Replacements in a minibinder against a MarR family transcriptional regulator

The target is a MarR family transcriptional regulator: MNPNIEFSIKTAQAYNAVCKPLCQELGLSQTALDILLFLANNPDYKTARDIVEVRHIKANLVSMNVDKLVQEGYLERYAVASDRRKTKLLCTGKADPIIRKGRVVQNAFFKRLLDHVEPADQEVFFRTMELIGKNLDEIIKENA

The starting binder: DDDDDPDSVAGRFRRIGQAWIPVAKRVRRAARAEAGSDDEDLISAIVLRYYDSGLGSFLYALTRIV

The predicted pose of the binder on its target:
């Protein structure tokens, strides 16, 4: 297997493994938890199509899990006034404890990714990524 | 609690992953156009070809979490 693709697969497997106890506690699939966290964390994205396009979750799985989340009161659907075919999704207050617990799991997962990395190396990693981003911004500005 | 701190480990990873989201969306759309169908298994195989680098695959993995 290509080692670059293997890294992406391992990350997804590890993330699903750390989410599994929470999913079992809540009676939610991983996909259901992913949908709630995606919508809560990314307010510019509101539709099932956004979830498919950004998270690469199969459209039928998104549809099935949205239906269940609506039935259980965690999501609501509402129609877009300018296009009745577009349905937007809104997390309800019932989802708030799930979203909070899911973010705790995500935060712990991110910390574990840096296990055995010296604190100075962690800071170098993040500073380097931030500096690359700043340099990209300058290149874009200079060529606008 | 550190989930509100944008300079925490988690906040920094989220910022990186969220910056990559527009790219992930464009890659998915390009893969769907190349596939010529809504066959999700084919689309996913094409997406993975676009992320065939160490940095690309890491950033793709982050977009699936944040």

Every structure and binding outcome here comes from computation rather than from experiment.

Round 1 tries E40D+S53T+S57A, and the variant is predicted to be about as good a binder as the parent sequence. In binder helix 3, A57 gives up serine's hydrogen bond to the backbone of target N4, but still rests against N4 and bonds to target S8 through its own backbone. Binder D40 stays against target K58 and adds a hydrogen bond to the backbone of target A59, while T53 only grazes target N4, as serine does. Gains and losses appear to cancel, and the parent sequence stays.

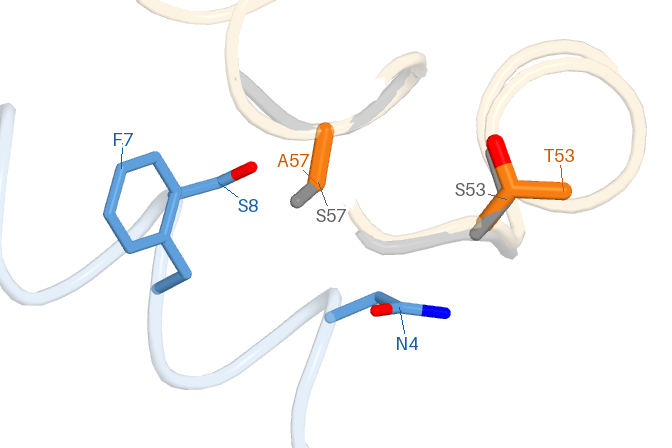
S57A and S53T near target N4, F7 and S8, with old side chains in gray, new ones in orange and target residues in blue. Only one of the repeated predictions is pictured each time, with dashes for its possible hydrogen bonds; only those that persist from model to model count as bonds in the text.

Round 2. Model output for R64E: essentially unaltered binding to the target. The arginine in binder helix 3 only brushes target R55, whereas glutamate makes a backbone hydrogen bond to it and lies against target H56. The reversed charge forms no salt bridge with R55, which may be why it brings no benefit. R64 stays.

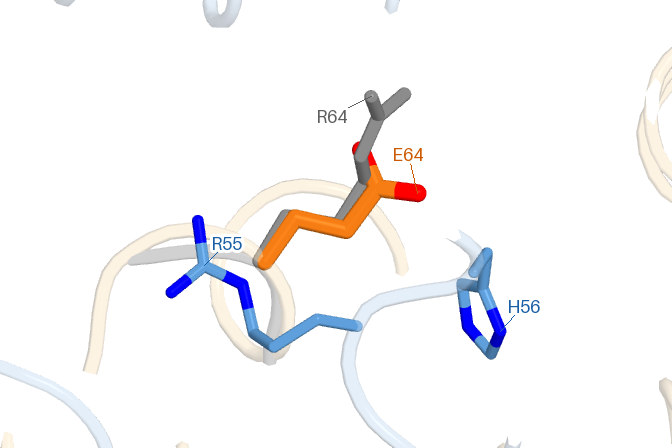
R64E beside target R55 and H56.

Round 3. When introduced into this binder, L48V has little or no predicted effect on binding. Leucine and valine both sit against target I5 from binder helix 2, so the smaller hydrophobic side chain seems sufficient. It is not carried forward.

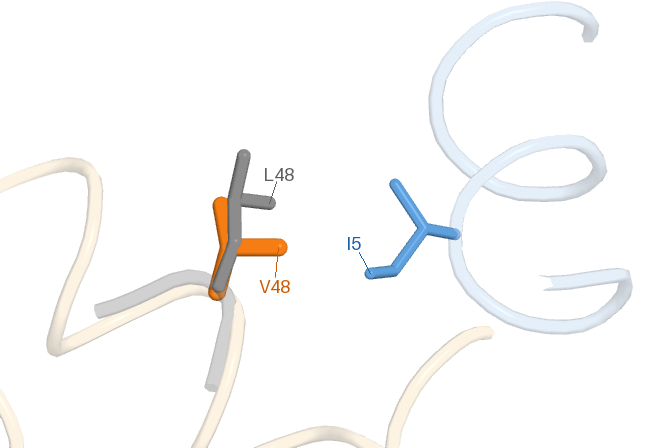
L48V beside target I5.

Round 4. R12L+A24V+K25E: a worse predicted binder. All three lie in binder helix 1. L12 still meets target F126 but loses the salt bridges to target E123 and E130. E25 still meets target Y45 and V54 but loses the bridge to target D50, and V24 loses alanine's faint contacts. Removing positive charges that face acidic patches is a plausible cause, though no single replacement can be blamed. None is kept.

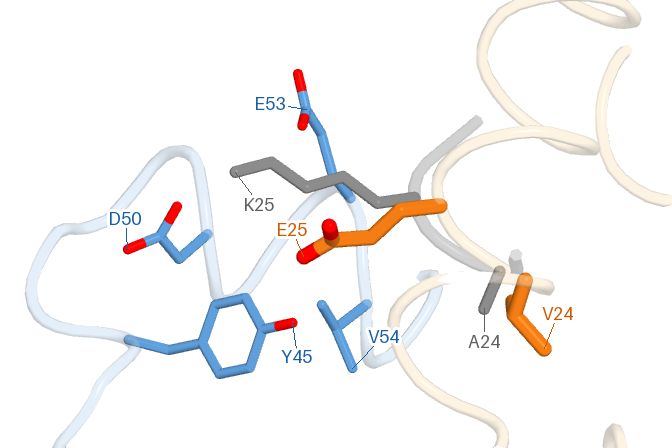
K25E and A24V with target Y45, D50, E53 and V54.

Round 5. The V9W+R12M+V66T variant's engagement with the target is predicted to fade. In the parent sequence, V9 nestles against target F110, K111 and L114, R12 pairs with target E123 and E130, and the V66 backbone bonds to target N42 and R55. The variant cannot be placed reliably on the target, so there are no new contacts to explain the decline. The set is dropped.

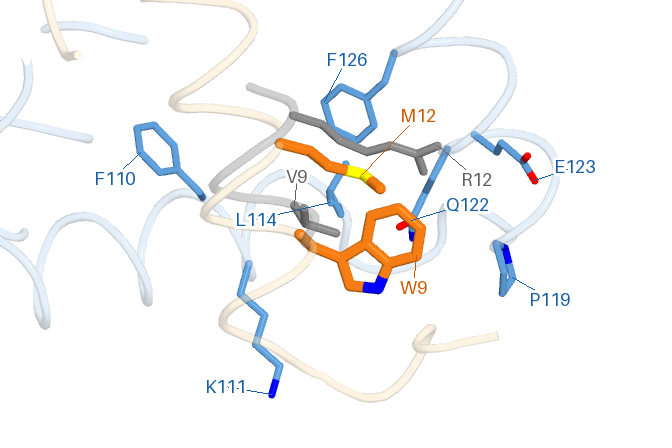
V9W and R12M with target residues including F110, L114, E123 and F126.

Round 6. Next to the parent sequence, the R28Y variant is predicted to bind the target better. From binder helix 1, tyrosine covers the same target residues as arginine: V52, E53 and H56. Its flat, less flexible ring may fit this patch more snugly. Elsewhere, the salt bridge to target R103 passes from binder D3 to D4. R28Y joins the parent sequence.

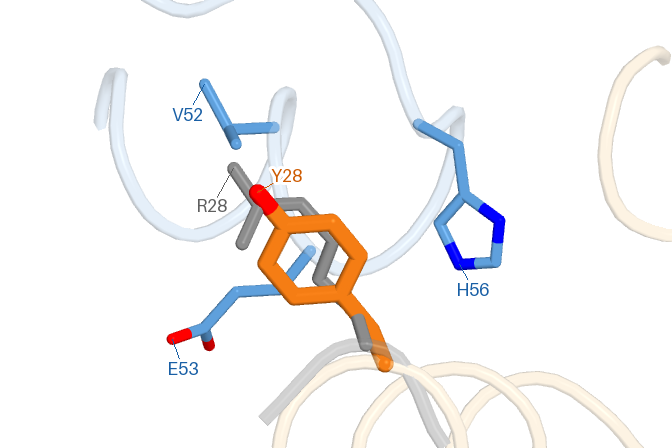
R28Y with target V52, E53 and H56.

Round 7 tries L42A+D52E+T63A, and the variant is predicted to be a worse binder than the parent sequence. Binder loop residue D52 hydrogen bonds to target N2 and N4, while the longer E52 makes only a backbone bond to N4. Binder position 42 has no stable target contact, and 63 skims target V54 and R55 either way. The lost loop bonding may matter, but the alanines could also loosen the binder's own packing. All three are discarded.

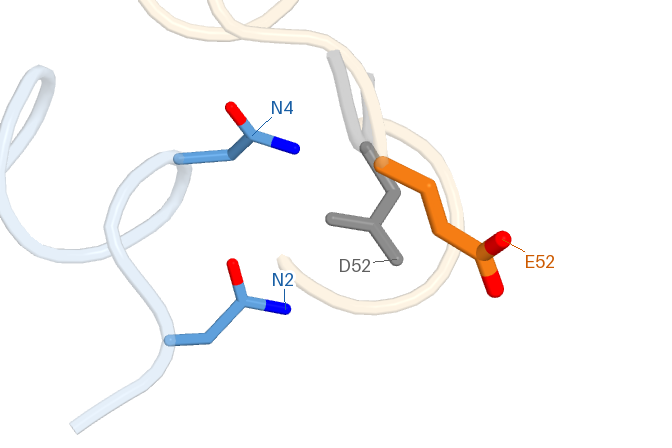
D52E with target N2 and N4.

Round 8. Model output for F13L: improved binding to the target. The phenylalanine in binder helix 1 touches target F110, L113, L114, F125 and F126, and leucine retains only F110, L114 and F126. Meanwhile, binder I16 reaches target F125 and binder S57 reaches target F7. A smaller hydrophobe may let the helices settle more comfortably against this aromatic surface. F13L is carried forward.

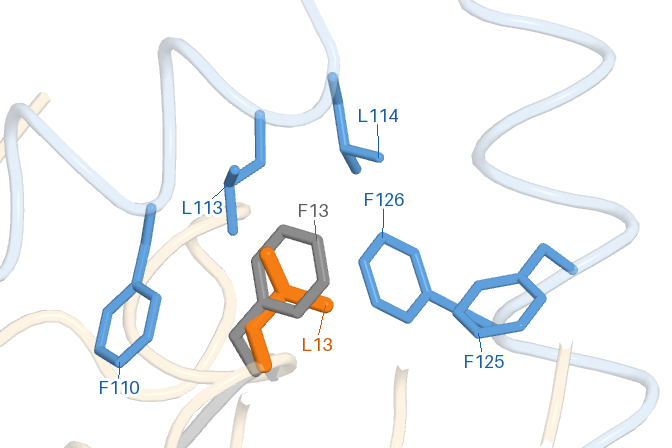
F13L among target F110, L113, L114, F125 and F126.

Round 9. When introduced into this binder, L48R severely impairs predicted binding. Leucine lies against target N2 and I5, but arginine finds no lasting partner. Binder D52 loses its hydrogen bonds to target N2 and N4, and binder Y51 comes into contact with target N4 and I5. Since valine is tolerated here, the long, charged side chain probably disturbs the fit around the target's N-terminus. L48 stays.

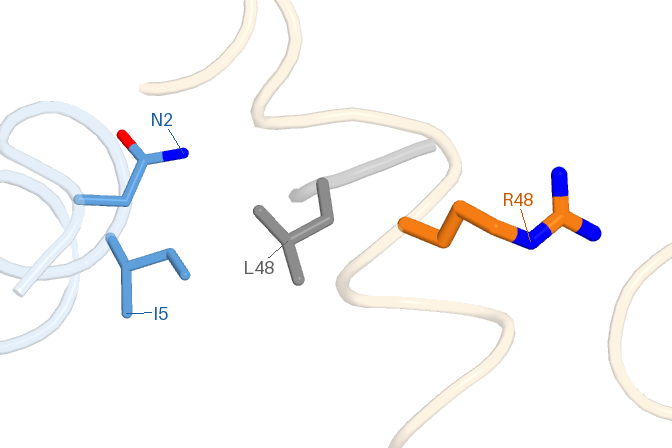
L48R with target N2 and I5.

Round 10. I65V: no appreciable change in predicted binding. At the end of binder helix 3, valine keeps the contacts with target Y15 and F110 and the backbone hydrogen bond to target Q106, but no longer reaches target F109. New contacts from binder V66 to target F38 and R55 may compensate. The parent sequence keeps I65.

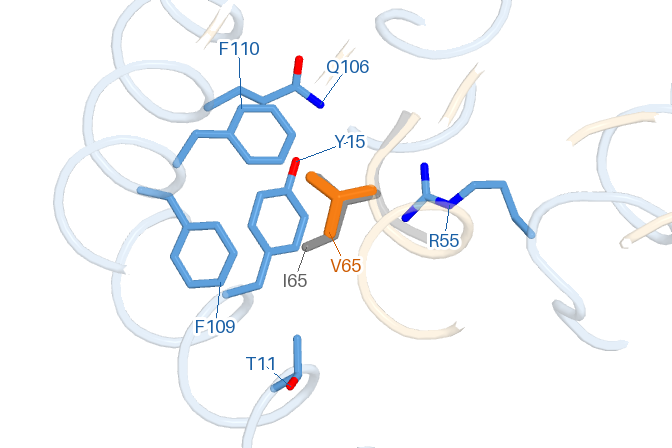
I65V with target residues including Y15, Q106, F109 and F110.

Round 11. The V9F variant's engagement with the target is expected to weaken. Valine in binder helix 1 touches only target L114 at this stage, whereas phenylalanine also spreads over target F110, K111, Q122 and F126. The added contacts do not explain the decline. Crowding is possible, and would agree with the set containing V9W in round 5. V9 stays.

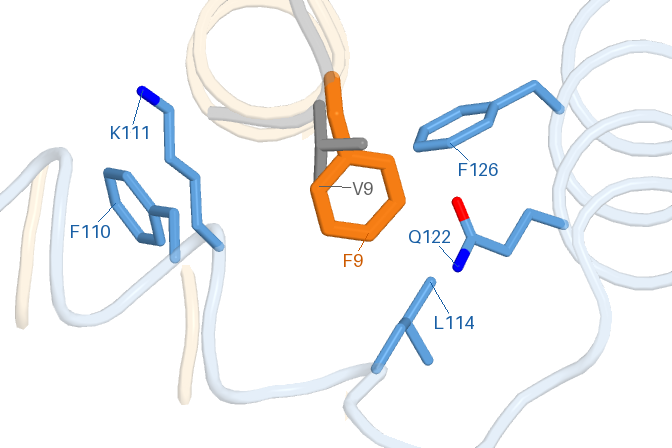
V9F among target F110, K111, L114, Q122 and F126.

Round 12. Next to the parent sequence, the A33E+G54P+T63L variant is modelled as binding better. Direct contacts hardly change: binder position 33 has no stable partner, 54 grazes target N4, and 63 grazes target V54 and R55. In binder helix 2, however, E40 gains contact with target K58 and a hydrogen bond to the backbone of target A59, and D41 gains a salt bridge with K58, while helix 1 sheds some contacts. Proline at the start of helix 3 and leucine within it might steady the fold, but their effects are not separated. All three replacements are kept.

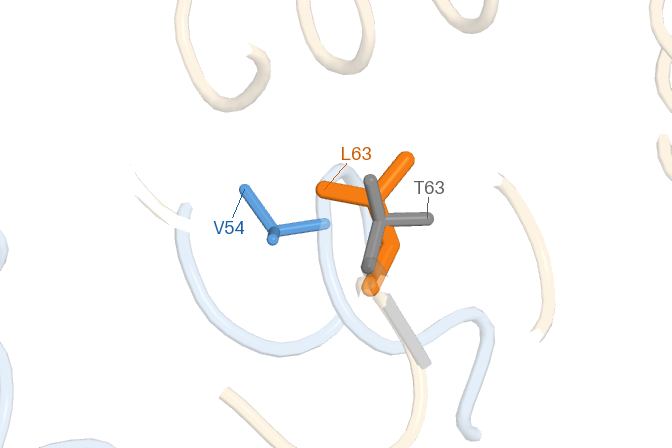
T63L near target V54.

Round 13 tries A24R, and the variant is predicted to be a far worse binder than the parent sequence. Alanine in binder helix 1 just brushes target E53. Arginine lies against target V54 and hydrogen bonds to its backbone, while binder V66 loses touch with target F38. These contacts do not account for so large a drop, though the site may have too little room for a bulky, charged group. A24 stays.

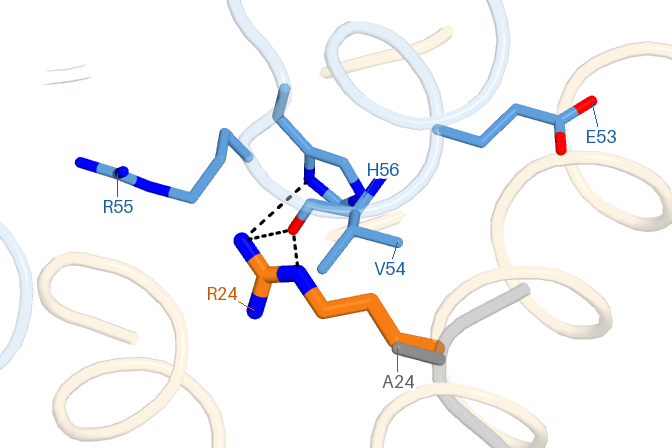
A24R with target E53, V54, R55 and H56.

Round 14. Model output for R26L: practically unaltered binding. Neither side chain holds a contact with the target from this position in binder helix 1, which probably explains the indifference to losing a charge. The parent sequence is unchanged.

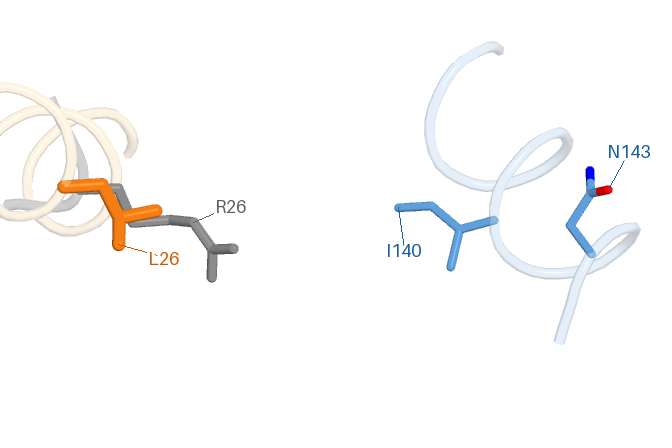
R26L shown with target I140 and N143.

Round 15. When introduced into this binder, V23T has no notable effect on computed binding. Threonine is close to valine in shape, and neither engages the target consistently from this helix 1 position. V23 stays.

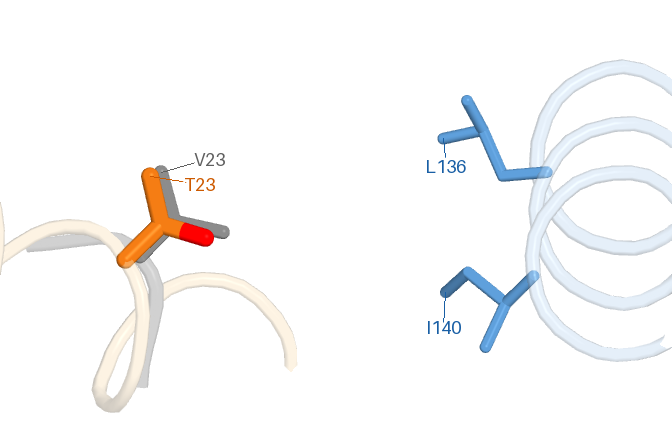
V23T shown with target L136 and I140.

Round 16. A10Y+R32E+E40D: a much worse predicted binder. Binder Y10 meets target N107 and F110 just as alanine does, but nearby L13 loses target L114 and R14 loses its hydrogen bond to target Q106. Binder E32 gains a salt bridge with target R49, and D40 lets go of target K58 and A59. E40D is tolerated in the round 1 set, so tyrosine wedging helix 1 away is a reasonable but untested suspicion. None is kept.

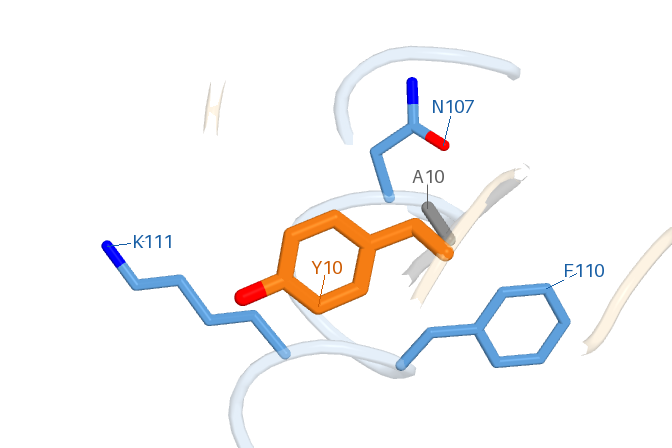
A10Y with target N107, F110 and K111.

Round 17. The D52N variant's predicted engagement with the target remains about steady. Asparagine preserves the binder loop's hydrogen bonds to target N2 and N4. Given that glutamate does not in round 7, length and hydrogen bonding seem to count for more than charge here. D52 stays.

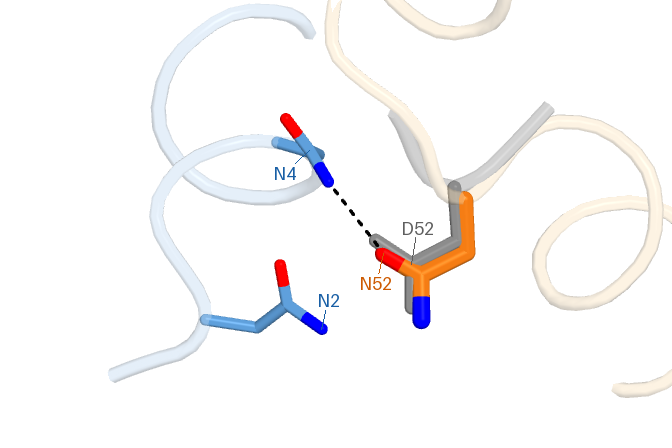
D52N with target N2 and N4.

The best design overall carries F13L+R28Y+A33E+G54P+T63L and is predicted to bind far better than the start, with a confidently modelled interface: DDDDDPDSVAGRLRRIGQAWIPVAKRVYRAAREEAGSDDEDLISAIVLRYYDSPLGSFLYALLRIV

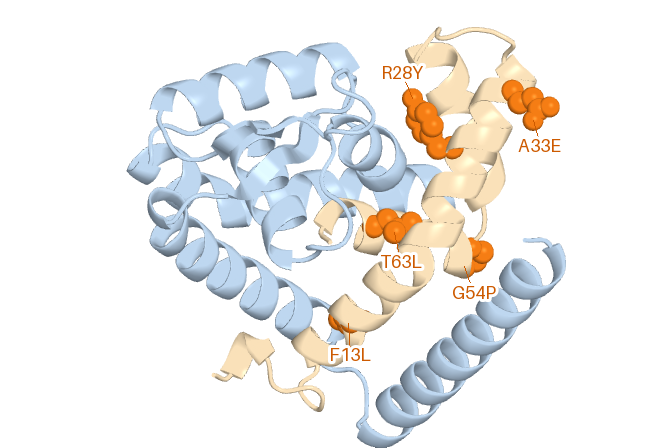
The final complex, with the target in pale blue, the binder in pale orange and side chains that differ from the start as orange spheres.

The predictions favor a binder that covers target F110, L114, F126 and M129 with modestly sized hydrophobic side chains: V9, A10, L13 and I16, with leucine preferred over phenylalanine at 13. Binder helix 3 extends this surface, placing F58 on target F7 and F125, L62 on target F110, and isoleucine or valine at 65 on target Y15 and F110. Against target V52, E53 and H56, tyrosine is favored over arginine at binder position 28.

Around these patches, the favored design matches charges. Binder R12 faces target E123, binder K25 and R29 face the acidic patch of target D50 and E53, and binder D4 and D41 pair with target R103 and K58, respectively. Binder R14 hydrogen bonds to target Q106 and N107, and aspartate or asparagine at 52 does the same for target N2 and N4.

The predictions disfavor phenylalanine at binder position 9 and, strongly, arginine at 24 or 48. Evidence from combined replacements also cautions against bulk at 10 and against removing the positive charges at 12 and 25. On this target, a side chain that fits appears to matter more than one that touches more residues.